Interviewer: A glutamine on this target, the probable GINS protein PSF1 of Dictyostelium discoideum, meets both chains of our starting antibody Fv.

The target sequence is: MFTKTAIELIKELRGTDSIPHYNDTSIKATIDEMIALYEDLIKTITEHKEQKKEPFYLQHAITFHNSINRDKRCILAYLNERLNRIKEYRWSSGQSLLPDQLKERLSQNEIQFFSEYDKILTEYNSKVGLDLTIDPQPPKELYIEVRVIKELGEVVLNSGCTVNLNLNTTHFLKRSDITNLVKNGSLEHII

The starting Fv is: VH: QVQLVQSGAEVKKPGASVKVSCKAFGYTFTGYYMHWVRQAPGQGLEWVGWIYPHSGGTKYAQKFQGRVTMTRDTSISTAYMELSRLRSDDTAVYYCARLGDSYRSSGFYFDYWGQGTMVTVSS VL: DIQMTQSPSSVSASVGDRVTIACRASQSISNYLNWYQQRPGKAPQLLIYAASSLQSGVPSRFSGSGSGTDFTLTINSLQPEDFATYYCQQYYSTPYTFGGGTKLEIK

What surrounds that glutamine?

Designer: Numbering sequentially along each chain, it is target Gln101, on a helix with Asp100, Glu104 and Arg105. Nearby lie the target's Tyr89 helix and the loops bearing Asp17 and Gln95. Every structure and outcome here is a model's prediction, with no laboratory measurement behind it.

Interviewer: The first step changes heavy histidine 54 and heavy serine 102 to asparagine. Is weaker binding predicted?

Designer: No, slightly better binding is predicted, so this becomes the reference, the design we build on. Heavy His54 grazes target Asn23 and heavy Ser102 hydrogen-bonds to target Asp17, while neither asparagine holds a contact. Target Glu104 trades heavy Lys59 for heavy Tyr33 and Trp50, but the contacts don't clearly explain the gain.

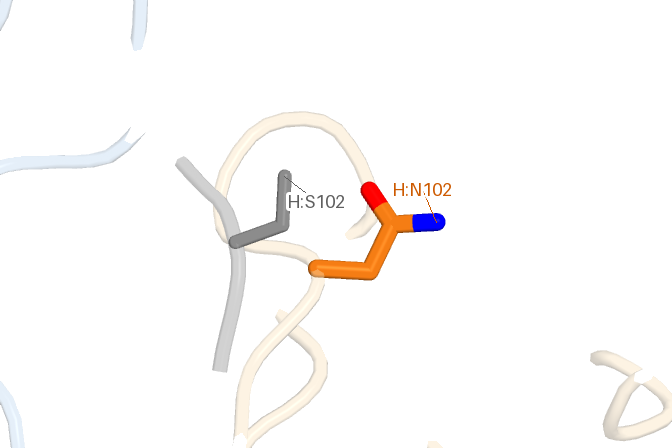
Heavy serine 102 to asparagine, old side chain gray and new orange, with no target residue (blue in other close-ups) near enough to draw. These views use one predicted model apiece and draw its polar contacts as dashes; the text follows the consensus of the predictions, so the two can differ.

Interviewer: Is binding impaired by returning heavy asparagine 102 to serine and changing light serine 30 to threonine?

Designer: No, predicted binding is preserved, and the reference stays. Heavy Ser102 regains target Asp17, while light Thr30, in CDR-L1, rests against target Gln95 where serine makes a hydrogen bond. The pose shifts without a net benefit.

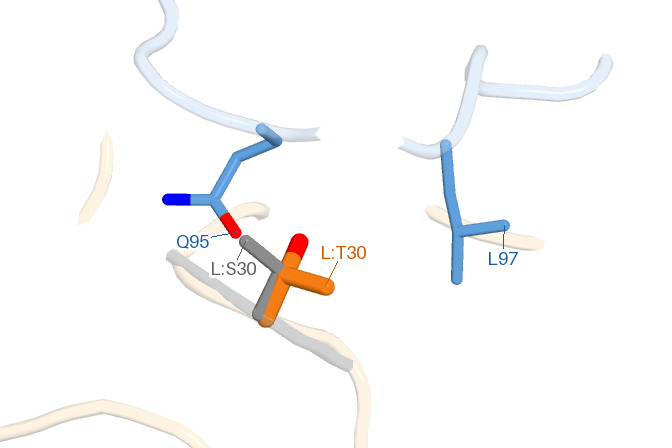
Light serine 30 to threonine, with target Gln95 and Leu97.

Interviewer: Does heavy asparagine 102 to serine, with heavy serine 105 to glutamate, cost us anything?

Designer: Yes, predicted binding drops. Heavy Ser102 bonds to target Asp17's backbone, and position 105 in CDR-H3 goes from no lasting contact to brushing target Ser92. A negative charge may be unwelcome on a loop facing target Asp17 and Glu88.

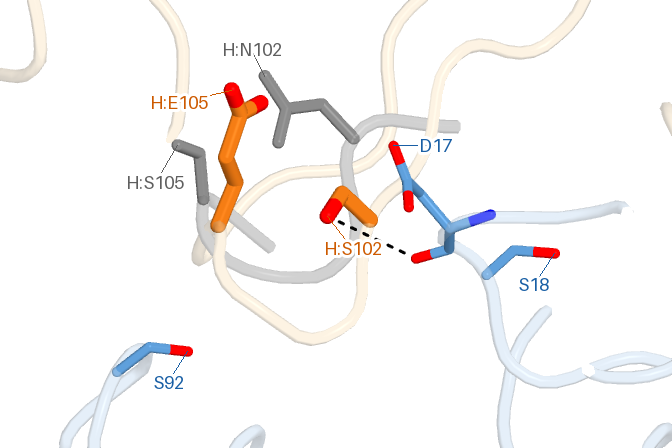
Heavy serine 105 to glutamate and asparagine 102 to serine, with target Asp17, Ser18 and Ser92.

Interviewer: Is light tyrosine 32 to tryptophan, with heavy asparagine 102 to serine, likely to strengthen binding?

Designer: No, it is predicted to weaken it. Tryptophan still covers target Gln95, Leu97 and Pro99, but loses tyrosine's hydrogen bonds to target Tyr89 and the Leu97 backbone. Heavy Ser102 recovers its bonds to target Asp17, so the missing hydroxyl is a plausible cause, though not an isolated one.

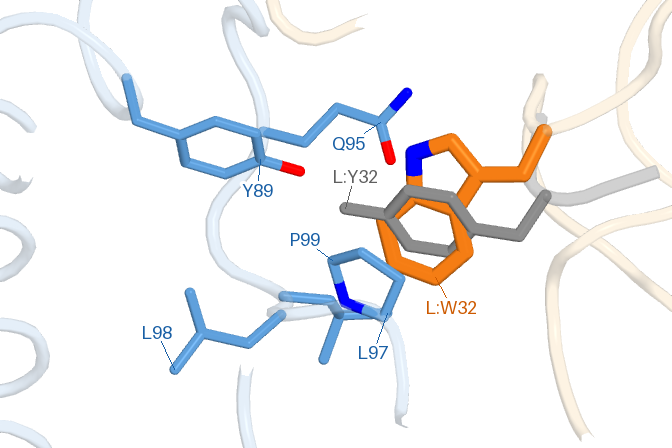
Light tyrosine 32 to tryptophan, with target Tyr89, Gln95, Leu97, Leu98 and Pro99.

Interviewer: After light serine 53 to phenylalanine and heavy asparagine 102 to serine, does the binder attach better?

Designer: No, it attaches less well in the model. Light Ser53, in CDR-L2, has no steady partner, whereas phenylalanine reaches target Cys161, Val163 and Leu173. Heavy Ser102 again bonds to target Asp17. The pose shifts, so reaching this outlying hydrophobic patch may disturb the main interface.

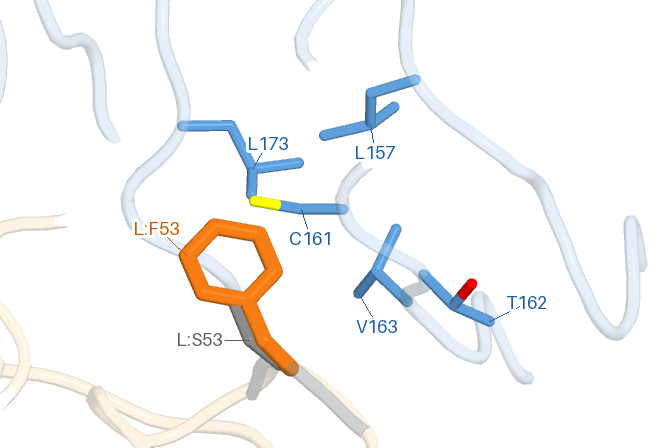
Light serine 53 to phenylalanine, with target residues including Cys161, Val163 and Leu173.

Interviewer: Is heavy serine 105 to asparagine, plus light threonine 94 to tyrosine, better, worse or the same?

Designer: The same, by prediction, so neither is kept. In CDR-L3, tyrosine retains the backbone bond to target Asp100, gives up threonine's side-chain bond, and spreads across target Asp100, Gln101 and Glu104, bonding to Gln101. Heavy Asn105 only skims target Ser92. Heavy Tyr33 and Trp50 lose bonds to target Glu104, perhaps offsetting the gains.

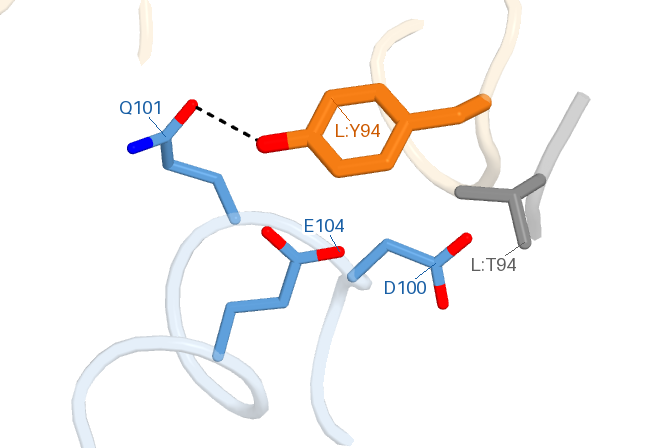
Light threonine 94 to tyrosine, with target Asp100, Gln101 and Glu104.

Interviewer: Take light threonine 94 to tyrosine with heavy leucine 99 to glutamine and heavy glycine 100 to valine. Is weaker binding expected?

Designer: No, better binding is expected, and this becomes the reference. Heavy Gln99 replaces leucine's nonpolar contact with a hydrogen bond to target Gln101, amide to amide. Light Tyr94 covers the same helix, now bonding to target Glu104. Heavy Val100, like glycine, holds no contact, though it might stiffen CDR-H3. No single substitution can take the credit.

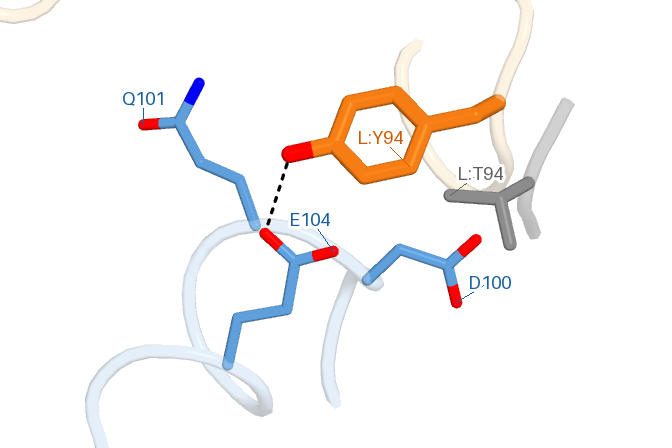
Light threonine 94 to tyrosine, beside target Asp100, Gln101 and Glu104.

Interviewer: Is binding impaired by light serine 30 to glycine?

Designer: No, it's preserved in the prediction, and the reference stands. Glycine gives up most of serine's contact with target Gln95, but neighboring light Asn31 gains a backbone bond there. The serine side chain seems dispensable.

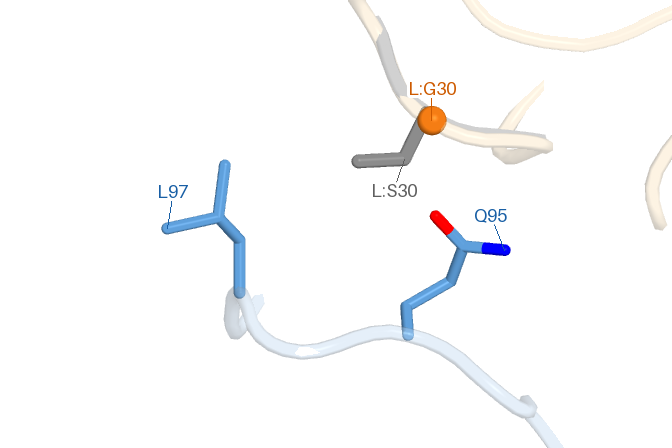
Light serine 30 to glycine, with target Gln95 and Leu97.

Interviewer: Does heavy serine 105 to asparagine cost anything alone?

Designer: No cost; modelled binding holds, and serine stays. Either residue merely grazes target Ser92, which suggests this position tolerates a small, neutral, polar side chain without drawing much from it.

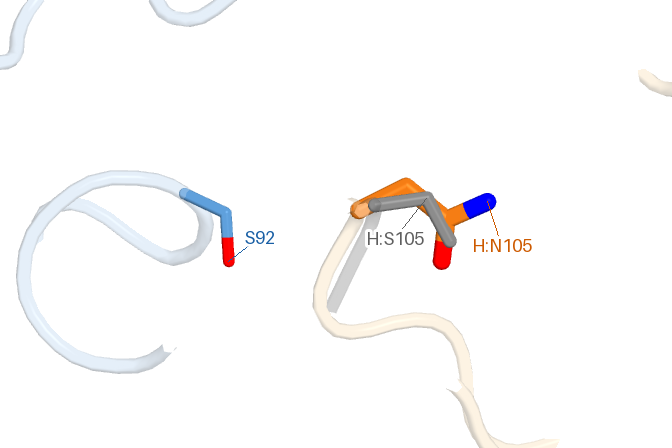
Heavy serine 105 to asparagine, with target Ser92.

Interviewer: Are heavy valine 100 to alanine, heavy asparagine 102 to serine and light alanine 50 to tyrosine together likely to strengthen binding?

Designer: No, they are expected to weaken it. Unlike alanine, light Tyr50 reaches the target, bonding to Gln95 and the Ser93 backbone. Heavy Ser102 bonds to target Asp17, and heavy position 100 remains out of contact. These added bonds don't explain the decline, and the three effects can't be separated.

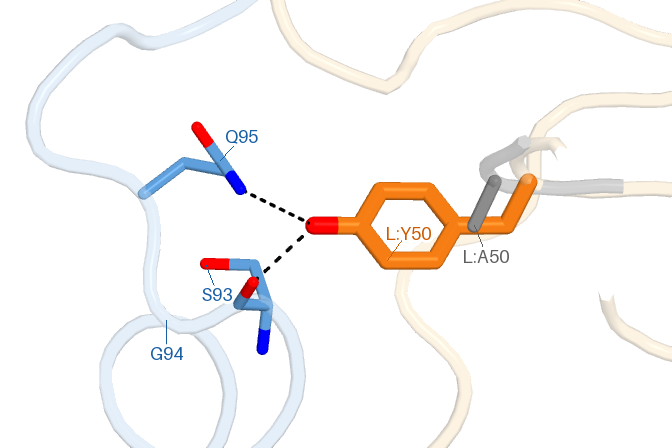
Light alanine 50 to tyrosine, with target Ser93, Gly94 and Gln95.

Interviewer: With light serine 28 to aspartate, does the binder attach better?

Designer: No, about as before in the model, so it isn't carried forward. Neither residue at this CDR-L1 position engages the target, which probably leaves the new charge little to act on.

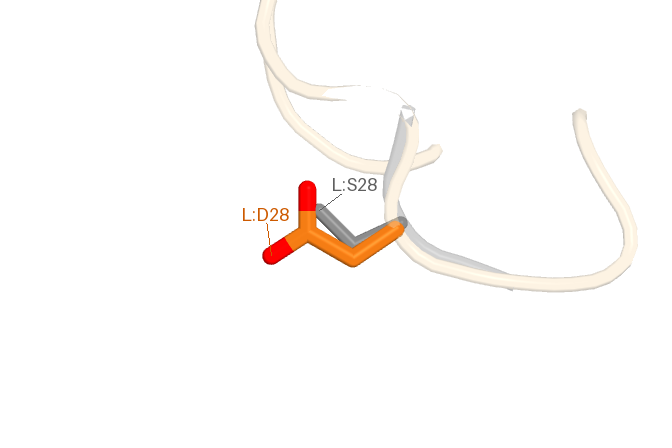
Light serine 28 to aspartate, with no target residue near enough to draw.

Interviewer: Is heavy lysine 59 to arginine better, worse or the same as the reference?

Designer: The same, as computed, and lysine stays. Both reach from CDR-H2 to form a salt bridge with target Glu104, so either positive side chain appears to serve.

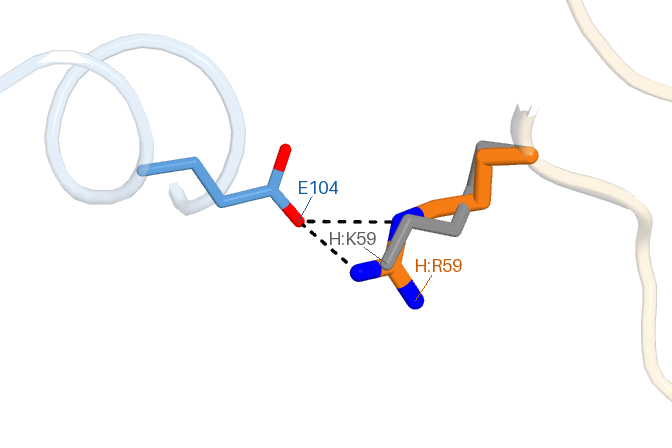
Heavy lysine 59 to arginine, with target Glu104.

Interviewer: Is weaker binding predicted for light serine 30 to glycine with light tyrosine 96 to tryptophan?

Designer: No, slightly better binding is predicted, making this the reference. In CDR-L3, the larger ring lies against target Gln101, which tyrosine hardly reaches, while light Gly30 again loosens contact with target Gln95. Since glycine alone is neutral, the small gain may come from tryptophan or from the pairing.

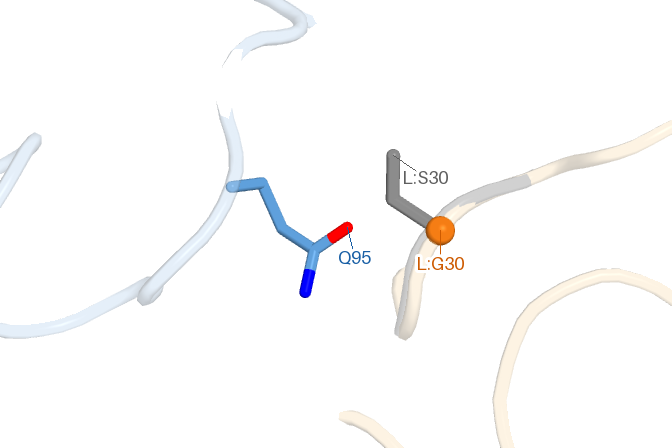
Light serine 30 to glycine, with target Gln95.

Interviewer: Is binding impaired by three heavy substitutions: asparagine 102 to serine, serine 105 to asparagine and serine 106 to alanine?

Designer: No, expected binding is preserved, and the reference is unchanged. Heavy positions 102 and 105 still only brush target Asp17 and Ser92, respectively. Heavy Ala106 nestles against target Tyr89, Ser92 and Ser93 as serine does, suggesting that the hydroxyl is unnecessary.

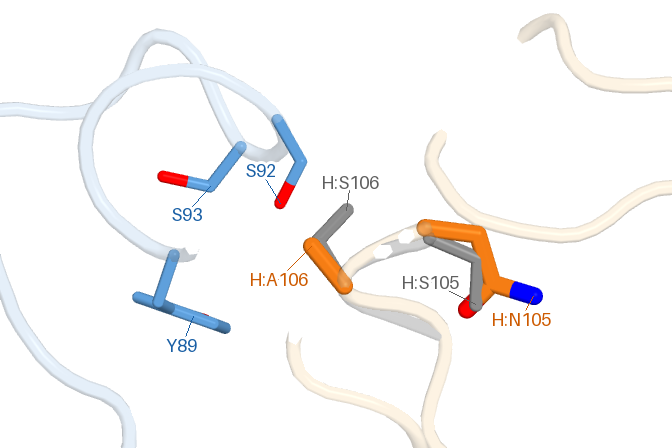
Heavy serine 106 to alanine and serine 105 to asparagine, with target Tyr89, Ser92 and Ser93.

Interviewer: Does returning light tryptophan 96 to tyrosine, with heavy asparagine 102 to serine and heavy serine 105 to asparagine, cost anything?

Designer: No, predicted binding holds, and we keep the reference. Light Tyr96 loses most of the contact with target Gln101, both heavy residues stay at the fringe, and the pose shifts. Any advantage of tryptophan therefore looks small or dependent on its surroundings.

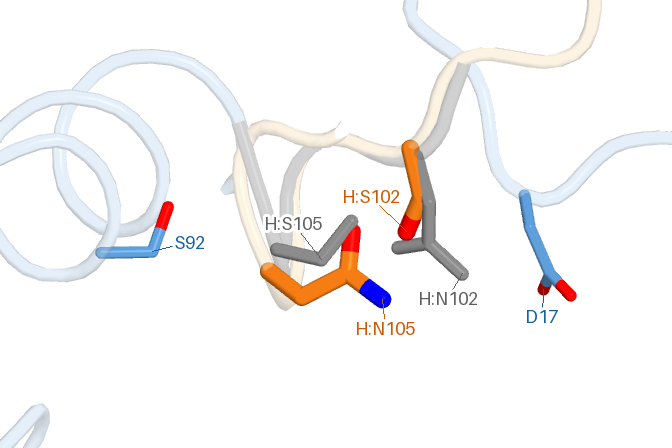
Heavy asparagine 102 to serine and serine 105 to asparagine, with target Asp17 and Ser92.

Interviewer: Which design comes out best overall?

Designer: The one with heavy Asn54, Gln99, Val100 and Asn102, and light Gly30, Tyr94 and Trp96. It is predicted to bind far better than the start, with a confidently modelled interface.

Its sequence is: VH: QVQLVQSGAEVKKPGASVKVSCKAFGYTFTGYYMHWVRQAPGQGLEWVGWIYPNSGGTKYAQKFQGRVTMTRDTSISTAYMELSRLRSDDTAVYYCARQVDNYRSSGFYFDYWGQGTMVTVSS VL: DIQMTQSPSSVSASVGDRVTIACRASQSIGNYLNWYQQRPGKAPQLLIYAASSLQSGVPSRFSGSGSGTDFTLTINSLQPEDFATYYCQQYYSYPWTFGGGTKLEIK

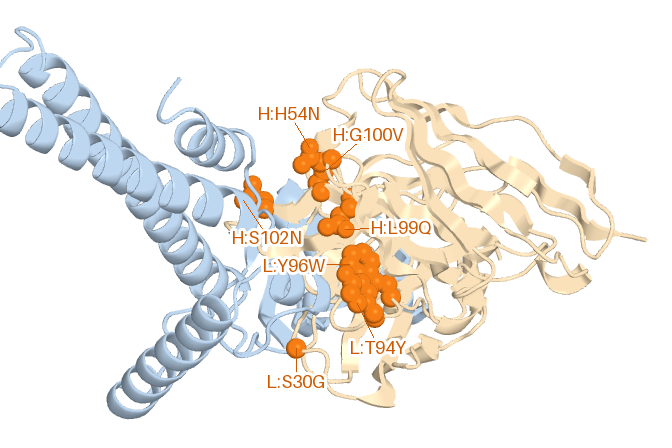
The whole final complex, target pale blue and binder pale orange, with side chains that differ from the start as orange spheres.

Interviewer: So what does this target want from a binder?

Designer: The predictions favor surrounding target Gln101 with an amide at heavy 99 and aromatic rings at heavy 33 and 108 and light 94 and 96. The clearest gain comes with heavy Gln99, heavy Val100 and light Tyr94 together. Along that helix, a positive residue at heavy 59 meets target Glu104, heavy Asp101 pairs with target Arg105, and light residues 92 to 94 hydrogen-bond to target Asp100.

Elsewhere, heavy Tyr103 bridges the target's Asp17 loop and Glu88 helix, and a small residue, serine or alanine, fits at heavy 106. Tyrosine is favored at light 32, where it both covers the target's Gln95 loop and bonds to target Tyr89. Light 28 and 30 tolerate the modest changes tried.

The predictions disfavor the designs carrying glutamate at heavy 105, tryptophan at light 32, tyrosine at light 50 or phenylalanine at light 53, though each comes with other substitutions. Several of those add contacts, so extra contact alone is a poor guide to predicted binding.